The target was a surface antigen from Faunimonas pinastri.

Target sequence: MHKVLAAAFGLILTGCACGDCGRVHPPVGLGRMSHATVEGLVGKRVGRTLADDDIAKGEAAEFRALEFSRGSAVEWHSTIDDSHGKVVAGDTSRINDLTCRRYTHTVYILGRPQVGSGTACRQINGSWRLINN

Starting nanobody binder, numbered sequentially along the chain: QVQLVESGGGLVQVGGSLRLSCVVSGSFDSNAVMGWYRQAPGKRREMVADINVLGYTLYAGSVKGRFTISRDNAKKTSYLQMNNVKPEDTGVYYCRLDDFPDYWGQGTQVTVSS

Co-folded model of the target and the binder:
């Protein structure tokens, strides 16, 4: 059972090496995301049974995907159970002078996925809001 | 029209510090994300840091803890403070305004010498 194959897998750690690599950091003095930064999919169309802290993690992931991502997946994980999610945002567009992005949020509860999709637009105050449709 | 002008590039010794500035002129969405990207010879342009109008920031893993992005909304300026620079930080640094469309500066060379 001492085949070289097991040792070779230790080489390829191309993922994040830092503890909070790729994490969005709030400005100094603002604290946590205590104000609504996204009115989106999680807690409404997907993940309705999530704990409040997990809904907040999902909302932070939606904000990061909409505001900062270039199509890369943004993941979040519950600290109390195996719930987790993945957010992917598409290309930027303009709707009524607002910057908008279509996005998908997949939430896993008890290993079963719930998939939601929608379009969110950046508001004048910097928050993101799902539009109808 | 929107123009982005970088400054502050140059030679810096390994372990040293350098501060880049990007001044944006013209009419743009005040909610646009400002950012810094870099490109080494023969490599793809990569994100270094982004900052939104509220001051939320995002860093590439390779620079986290060493570089700090900031912005002055009144001056329409972003800054990249580069501390403890390494040879792999050598490249052309571009500022970006993530508006519609995206705007890019012409780039400023940063060269880390040993």
């Amino acid at each position: 059972m001492h085949k070289v194959l097991a040792a070779a897998f230790g080489l390829i750690l191309t993922g994040c090496a830092c503890g909070d690599c790729g994490r969005v950091h709030p400005p100094v003095g603002l604290g946590r995301m205590s104000h609504a930064t996204v009115e989106g999919l999680v807690g409404k169309r997907v993940g309705r049974t999530l704990a409040d802290d997990d809904i907040a993690k999902g909302e932070a992931a939606e904000f990061r995907a909409l505001e900062f991502s270039r199509g890369s997946a943004v993941e979040w994980h519950s600290t109390i159970d195996d719930s987790h999610g993945k957010v992917v945002a598409g290309d930027t567009s303009r709707i009524n002078d607002l910057t908008c992005r279509r996005y998908t949020h997949t939430v896993y509860i008890l290993g079963r996925p719930q998939v939601g999709s929608g379009t969110a637009c950046r508001q004048i105050n910097g928050s993101w809001r799902l539009i109808n449709n | 029209q929107v123009q982005l002008v970088e400054s502050g590039g140059g030679l810096v010794q390994v372990g040293g510090s350098l501060r880049l500035s990007c001044v944006v002129s013209g009419s743009f969405d005040s909610n646009a994300v400002m950012g810094w990207y870099r490109q080494a010879p023969g490599k793809r342009r990569e994100m270094v840091a982004d900052i939104n109008v509220l001051g939320y920031t995002l860093y590439a893993g390779s620079v986290k803890g060493r570089f700090t992005i900031s912005r002055d909304n009144a001056k329409k300026t972003s800054y990249l403070q580069m501390n403890n620079v390494k040879p792999e930080d050598t490249g052309v640094y571009y500022c970006r305004l993530d508006d519609f469309p995206d705007y890019w500066g012409q780039g400023t060379q940063v060269t880390v010498s040993s």

Every structure, gain, loss and neutral effect described here is a computational estimate, not a measurement.

## Round 1: D29S+N52F+G55R+D99I

Binder N52, in CDR2, had hydrogen-bonded to target E67 and packed against it and F68, while binder D99, in CDR3, formed a salt bridge with target R94. Binder D29 and G55 only grazed the surface. The variant was predicted to be a far worse binder than the starting design.

No reliable binding pose emerged. Losing two polar interactions was a plausible cause, but no single mutation could be blamed.

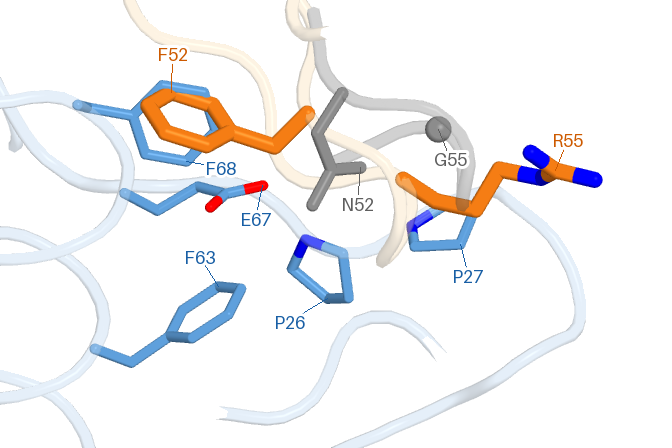
N52F+G55R overlaid on the earlier pose, with old side chains gray, new ones orange, and target residues, including P27, E67 and F68, blue. Each close-up shows one of several predicted models, with close polar atoms joined by dashes; only those that persist from model to model count as bonds in the text.

## Round 2: Y56R

Binder Y56, in CDR2, had rested on target V24, P26, P27, M33, F63 and F68. With arginine there, engagement was expected to be severely impaired relative to the starting design.

The variant could not be placed with confidence. A flexible, charged side chain was probably a poor substitute for an aromatic ring on this nonpolar patch.

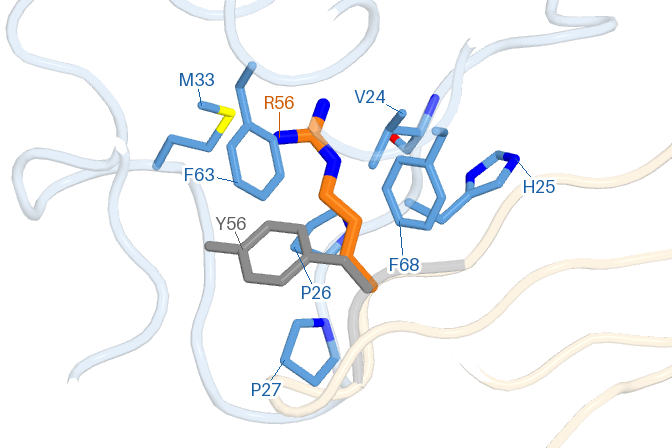
Y56R overlaid on the earlier pose near target P26, P27, F63 and F68.

## Round 3: N52K

This mutation replaced only the binder asparagine that hydrogen-bonded to target E67 and lay against F68. Introducing it lowered predicted binding sharply from the starting level.

No dependable pose was found. Lysine beside a glutamate can look attractive, but the site probably needed the short reach and hydrogen-bonding geometry of asparagine.

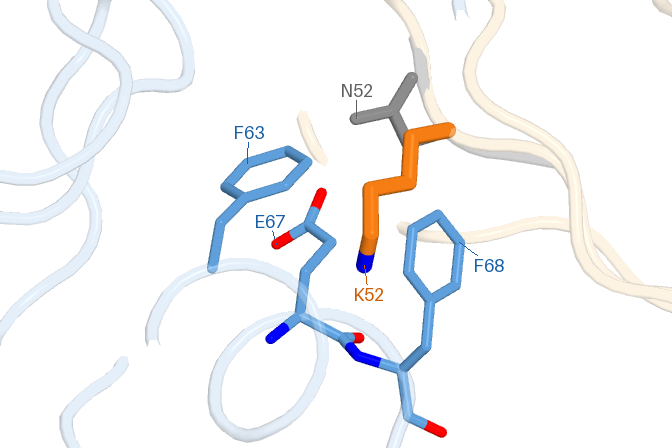
N52K overlaid on the earlier pose near target F63, E67 and F68.

## Round 4: L58N

Binder L58, in CDR2, had packed against target G22, R64 and F68. Per the model, binding after L58N moved downward, and the starting design remained the best so far.

The new contacts were uncertain. A polar amide presumably covered target F68 less well than leucine had.

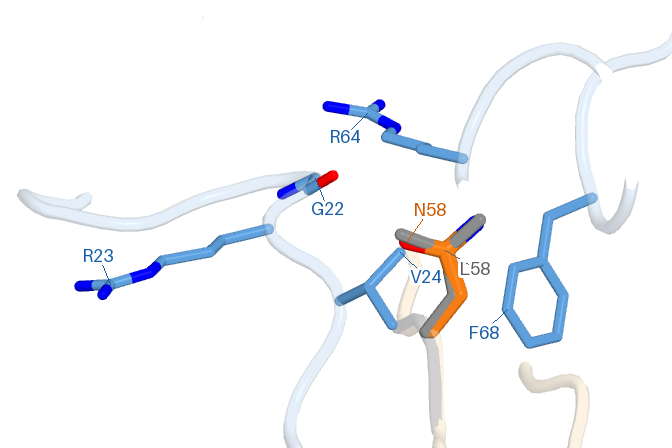
L58N overlaid on the earlier pose near target G22, R64 and F68.

## Round 5: D50S+Y56W+Y59L+D98S

Binder D50 had touched target F68 and formed a salt bridge with R70. Binder Y56 covered the nonpolar patch, while Y59 and D98 made only glancing contacts. The variant was modelled as a worse binder than the starting design.

Binder S50 kept target F68 but lost the salt bridge, and binder W56 gained target H25 but lost F68. Binder K64 also gave up a salt bridge to target D20 and approached the like-charged R23. Poorer charge pairing may have contributed.

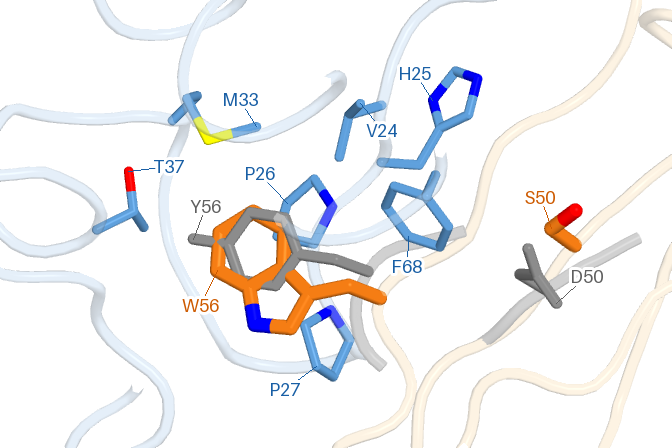
Y56W+D50S with target H25, P26, P27, M33 and F68.

## Round 6: V33L+L54F+L58F+D98S

Binder V33, in CDR1, had contacted target E67 and F68, and binder L58 had met target G22, R64 and F68. Binder L54 and D98 were peripheral. With these mutations, engagement was expected to be weaker than in the starting design.

Binder F54 reached target N125 and G126, and binder F58 kept the leucine's partners, but the pose shifted. Binder L33 lost target E67, binder N52 lost target F68, and binder K64 lost its salt bridge. The added bulk may have displaced the nanobody.

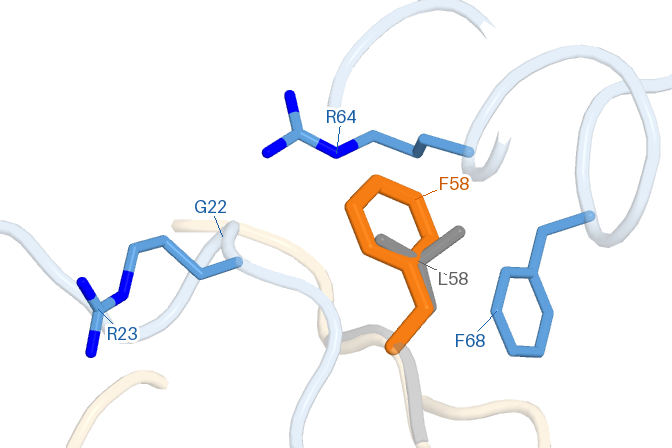
L58F near target G22, R64 and F68, with the old binder overlaid on the new pose.

## Round 7: N31F

Binder N31, in CDR1, had leaned on target R122. Introducing phenylalanine raised predicted binding, and N31F was carried forward in the best design so far.

Binder F31 still lay against target R122, and aromatic rings can pair favorably with arginine's flat, charged end. That explanation was tentative, since F31 gained no new partner, binder V33 lost target E67, and binder D99 lost its salt bridge.

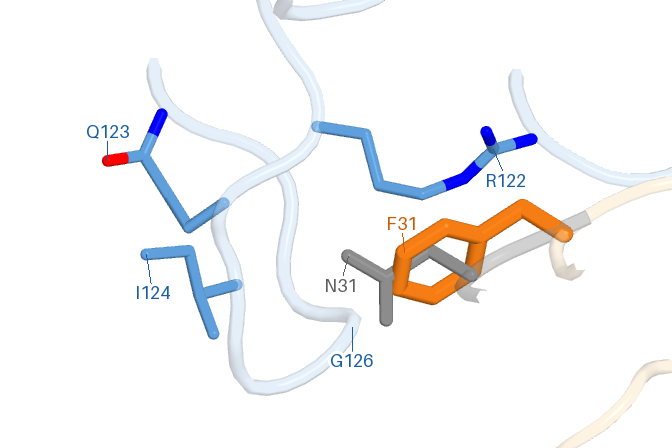
N31F with target R122, Q123, I124 and G126.

## Round 8: L54R

Binder L54, in CDR2, had only brushed target P27, N125 and G126. Per the model, binding after L54R fell far below that of the best design so far.

No trustworthy pose emerged, and the leucine's slight contacts did not explain so large a loss. Perhaps the loop, with its neighboring residues as they stood, could not position a long, charged side chain.

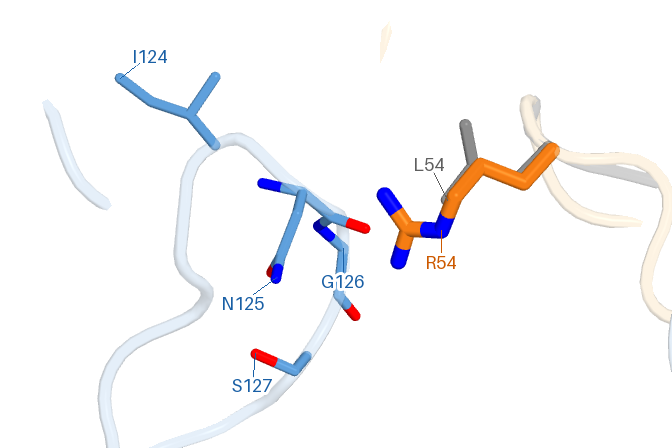
L54R overlaid on the earlier pose near target N125 and G126.

## Round 9: I51V+N52Y+Y59L+D102E

Binder I51 had grazed target F68, and binder N52 had hydrogen-bonded to target E67. Binder Y59 rested on target H25, and binder D102 formed a salt bridge with target R70. The variant was predicted to bind far worse than the best design so far.

Its placement was unresolved. Bulky tyrosine at position 52 was a reasonable suspect given round 3, though it was not tested alone.

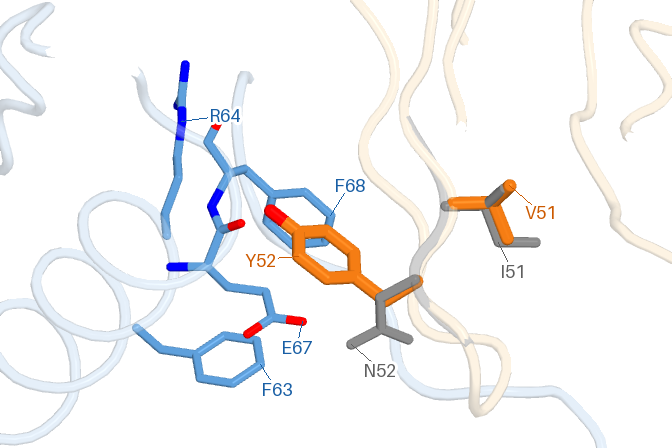
N52Y+I51V overlaid on the earlier pose near target E67 and F68.

## Round 10: I51T+V53S+L54R+P101G

Binder I51, L54 and P101 had touched the target only lightly, and V53 had no steady contact. With these mutations, engagement was expected to be greatly enhanced, and all four joined N31F in the best design so far.

In a shifted pose, binder R54 formed a salt bridge with target E67 and a hydrogen bond to the target G126 backbone, despite the like charge of target R122 nearby. The backbone of binder G101 hydrogen-bonded to target R70, and binder F31 gained target T92, T99 and R101. Binder N52, Y56 and L58 shed some packing.

L54R alone had been harmful, so its effect apparently depended on its companions. Smaller or more polar CDR2 neighbors and a more flexible CDR3 may have let the nanobody settle differently.

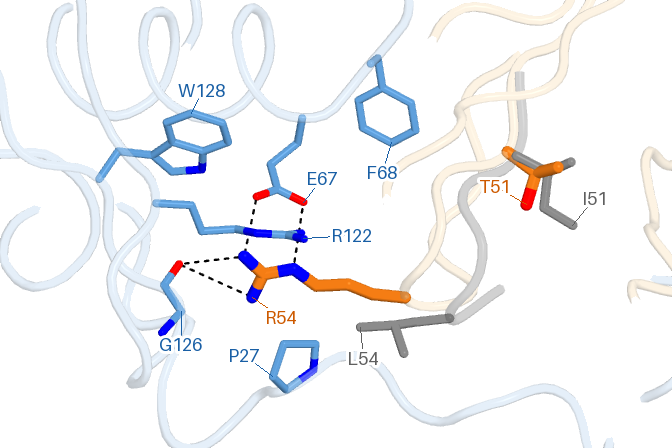
L54R+I51T near target E67, F68, R122 and G126, with the old binder overlaid on the new pose.

## Round 11: R54K+F100M+G101L+D102R

Binder R54 had linked target E67 and G126, binder F100 had lain along target T92, S93 and R94, and binder G101 and D102 had contacted target R70. Introducing these mutations cut predicted binding steeply from the best design so far.

Binder M100 and R102 kept their partners, but K54 made neither of the arginine's polar bonds and L101 lost steady contact. The pose moved, and binder F31 lost its recent gains. Lysine probably could not reproduce arginine's forked hydrogen bonding, although its share of the loss was not isolated.

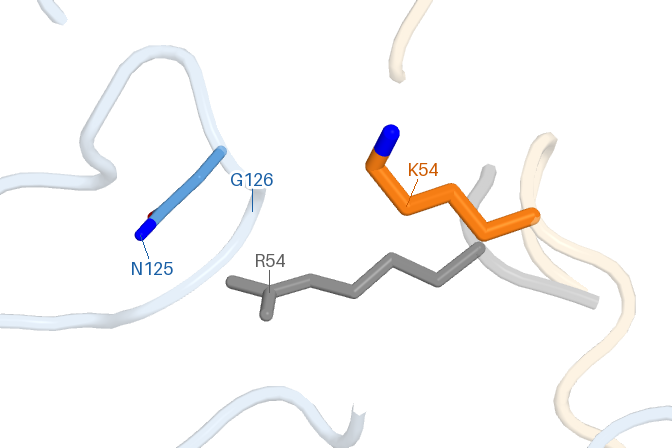
R54K near target N125 and G126, with the old binder overlaid on the new pose.

## Round 12: D50H+S53Q+R96D+F100H

Binder D50 had hydrogen-bonded to target S69, and binder R96 to the backbone of target R70. Binder F100 covered the target T92–R94 strand, while binder S53 grazed target R122. Per the model, binding dropped far below the best design so far.

No convincing pose was obtained. Disrupting the hydrogen bonds to the target S69–R70 loop was one plausible cause.

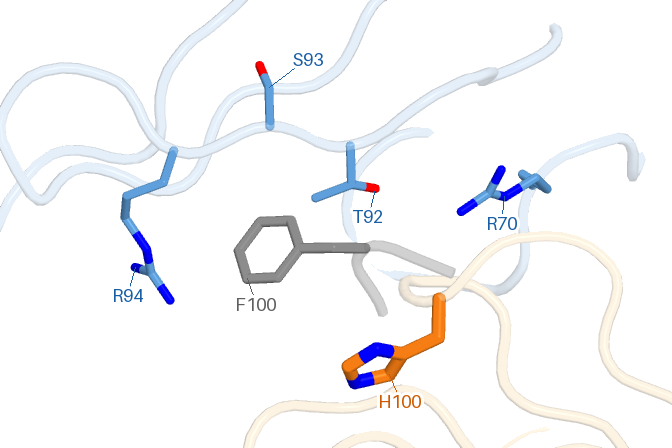
F100H overlaid on the earlier pose near target R70, T92, S93 and R94.

## Round 13: G55L

Binder G55, in CDR2, had made no lasting target contact. The leucine variant was predicted to be about as good a binder as the best design so far, and it was not carried forward.

Binder L55 found no steady partner either, which probably explained the tolerance. As the pose shifted, target R122 gained a hydrogen bond from binder S53 and lost its packing with binder F31.

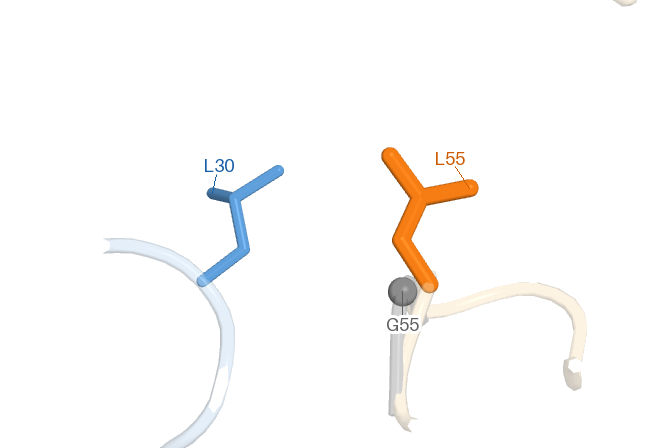
G55L with target L30, the old binder overlaid on the new pose.

## Round 14: F100H

Binder F100, in CDR3, had packed along target T92, S93 and R94. With histidine there, engagement was expected to be impaired relative to the best design so far.

Binder H100 still covered target S93 and R94 but met T92 through a backbone hydrogen bond. The shifted pose added contacts at binder L58 and Y59, yet cost binder R54 and D99 hydrogen bonds and parted binder F31 from target R101. The larger, less polar phenyl ring probably seated the binder better.

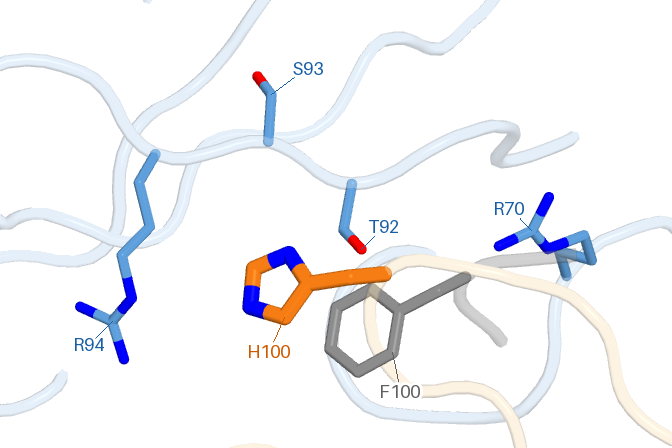
F100H with target R70, T92, S93 and R94.

## Round 15: N52M+D98T+D99E+F100L

Binder N52 had hydrogen-bonded to target E67, and binder D98 had formed salt bridges with target R70 and R101. The binder D99 backbone bonded to target R70 and T92, beside the strand covered by binder F100. Introducing these mutations left predicted binding far below the best design so far.

No pose was reliable. Removing an acid from between two arginines, along with the amide at position 52, probably cost important polar interactions.

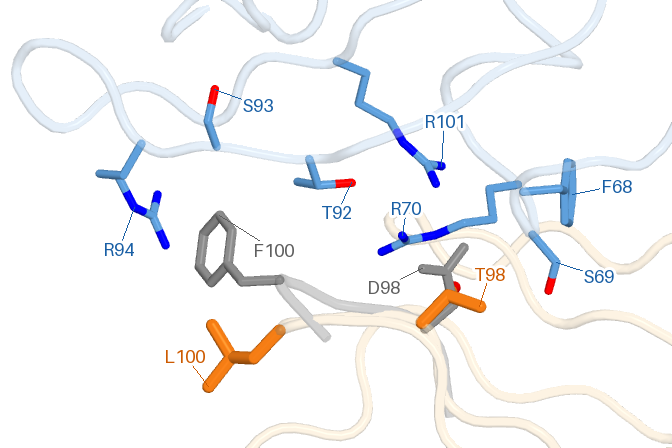
F100L+D98T overlaid on the earlier pose near target R70, T92, R94 and R101.

## Round 16: F31Y+D50K+S53Q+R54Y

Binder F31 had nestled among target T92, T99, R101, R122 and W128. Binder D50 and R54 had bonded to target S69 and E67 respectively, while binder S53 was marginal. Per the model, binding moved steeply downward from the best design so far.

In the altered pose, binder Y31 kept only target R122, and binder Q53 had no steady partner. Binder K50 and Y54 found hydrogen bonds to the target backbone, but those links to target S69 and E67 disappeared. Lysine may also have been unwelcome near target R70.

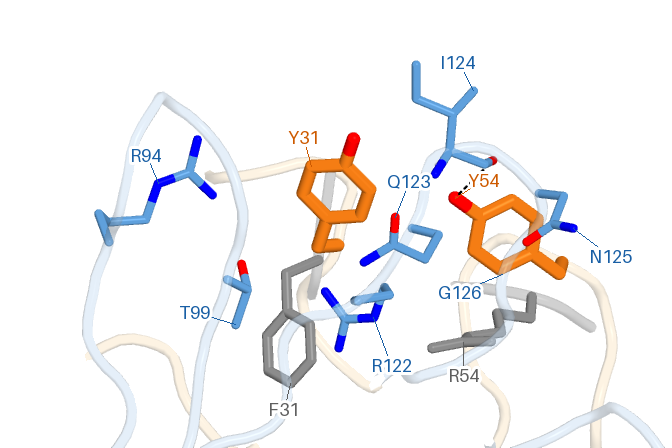
R54Y+F31Y near target R122, I124, N125 and G126, with the old binder overlaid on the new pose.

## Round 17: F31M

This mutation removed the binder ring that had contacted target T92, T99, R101, R122 and W128. The variant was computed to be a worse binder than the best design so far.

Binder M31 reached only target T99 and R122, the pose shifted, and binder D99 lost its hydrogen bond to target T92. The site seemed to prefer a broad, flat ring to a flexible nonpolar chain.

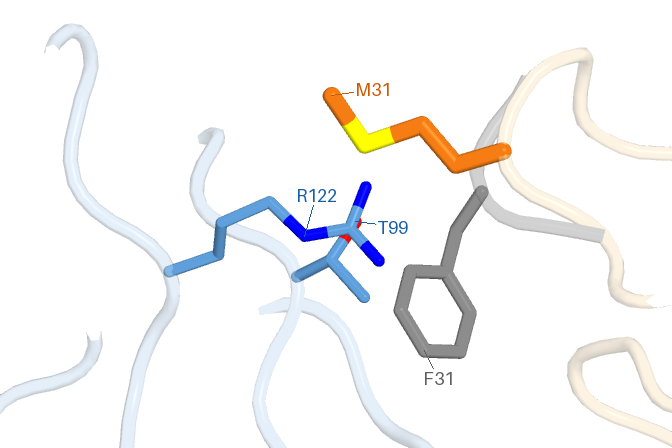
F31M near target T99 and R122, with the old binder overlaid on the new pose.

## What the target wanted

The overall best design came from round 10. It carried N31F+I51T+V53S+L54R+P101G and was predicted to bind far better than the start, with a confidently modelled interface.

Final sequence: QVQLVESGGGLVQVGGSLRLSCVVSGSFDSFAVMGWYRQAPGKRREMVADTNSRGYTLYAGSVKGRFTISRDNAKKTSYLQMNNVKPEDTGVYYCRLDDFGDYWGQGTQVTVSS

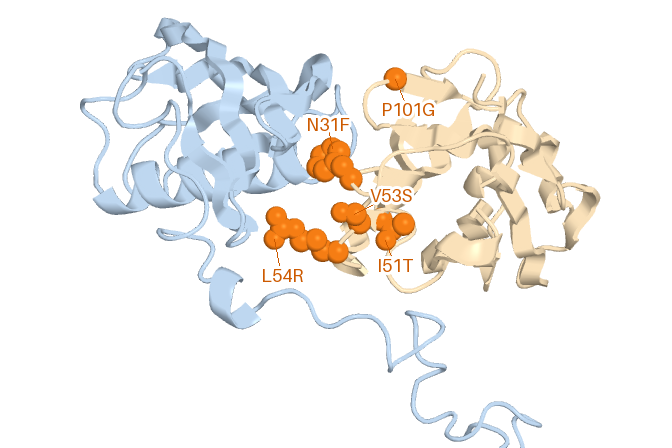
The final complex, with the target pale blue, the binder pale orange and side chains that differ from the start as orange spheres.

The predictions favored phenylalanine at binder position 31, among target T92, T99, R101, R122 and W128, and at position 100, along the target T92–R94 strand. They also favored keeping binder Y56 on target P26 and P27, and nonpolar binder L58 against target R64 and F68.

Among polar residues, they favored binder N52 at target E67, since every variant that replaced it fared far worse. The best design also kept binder D50 at target S69, binder R96 at the target R70 backbone, and binder D98 between target R70 and R101, although these were never tested singly. Binder R54 paired with target E67, but was favored only in the company of T51, S53 and G101.

The predictions argued against lysine at binder position 52, arginine at 56, asparagine at 58, methionine at 31 and histidine at 100. Position 55 tolerated leucine without benefit. Overall, they favored aromatic packing around a closely fitted polar network, with each charge judged together with the loop that held it.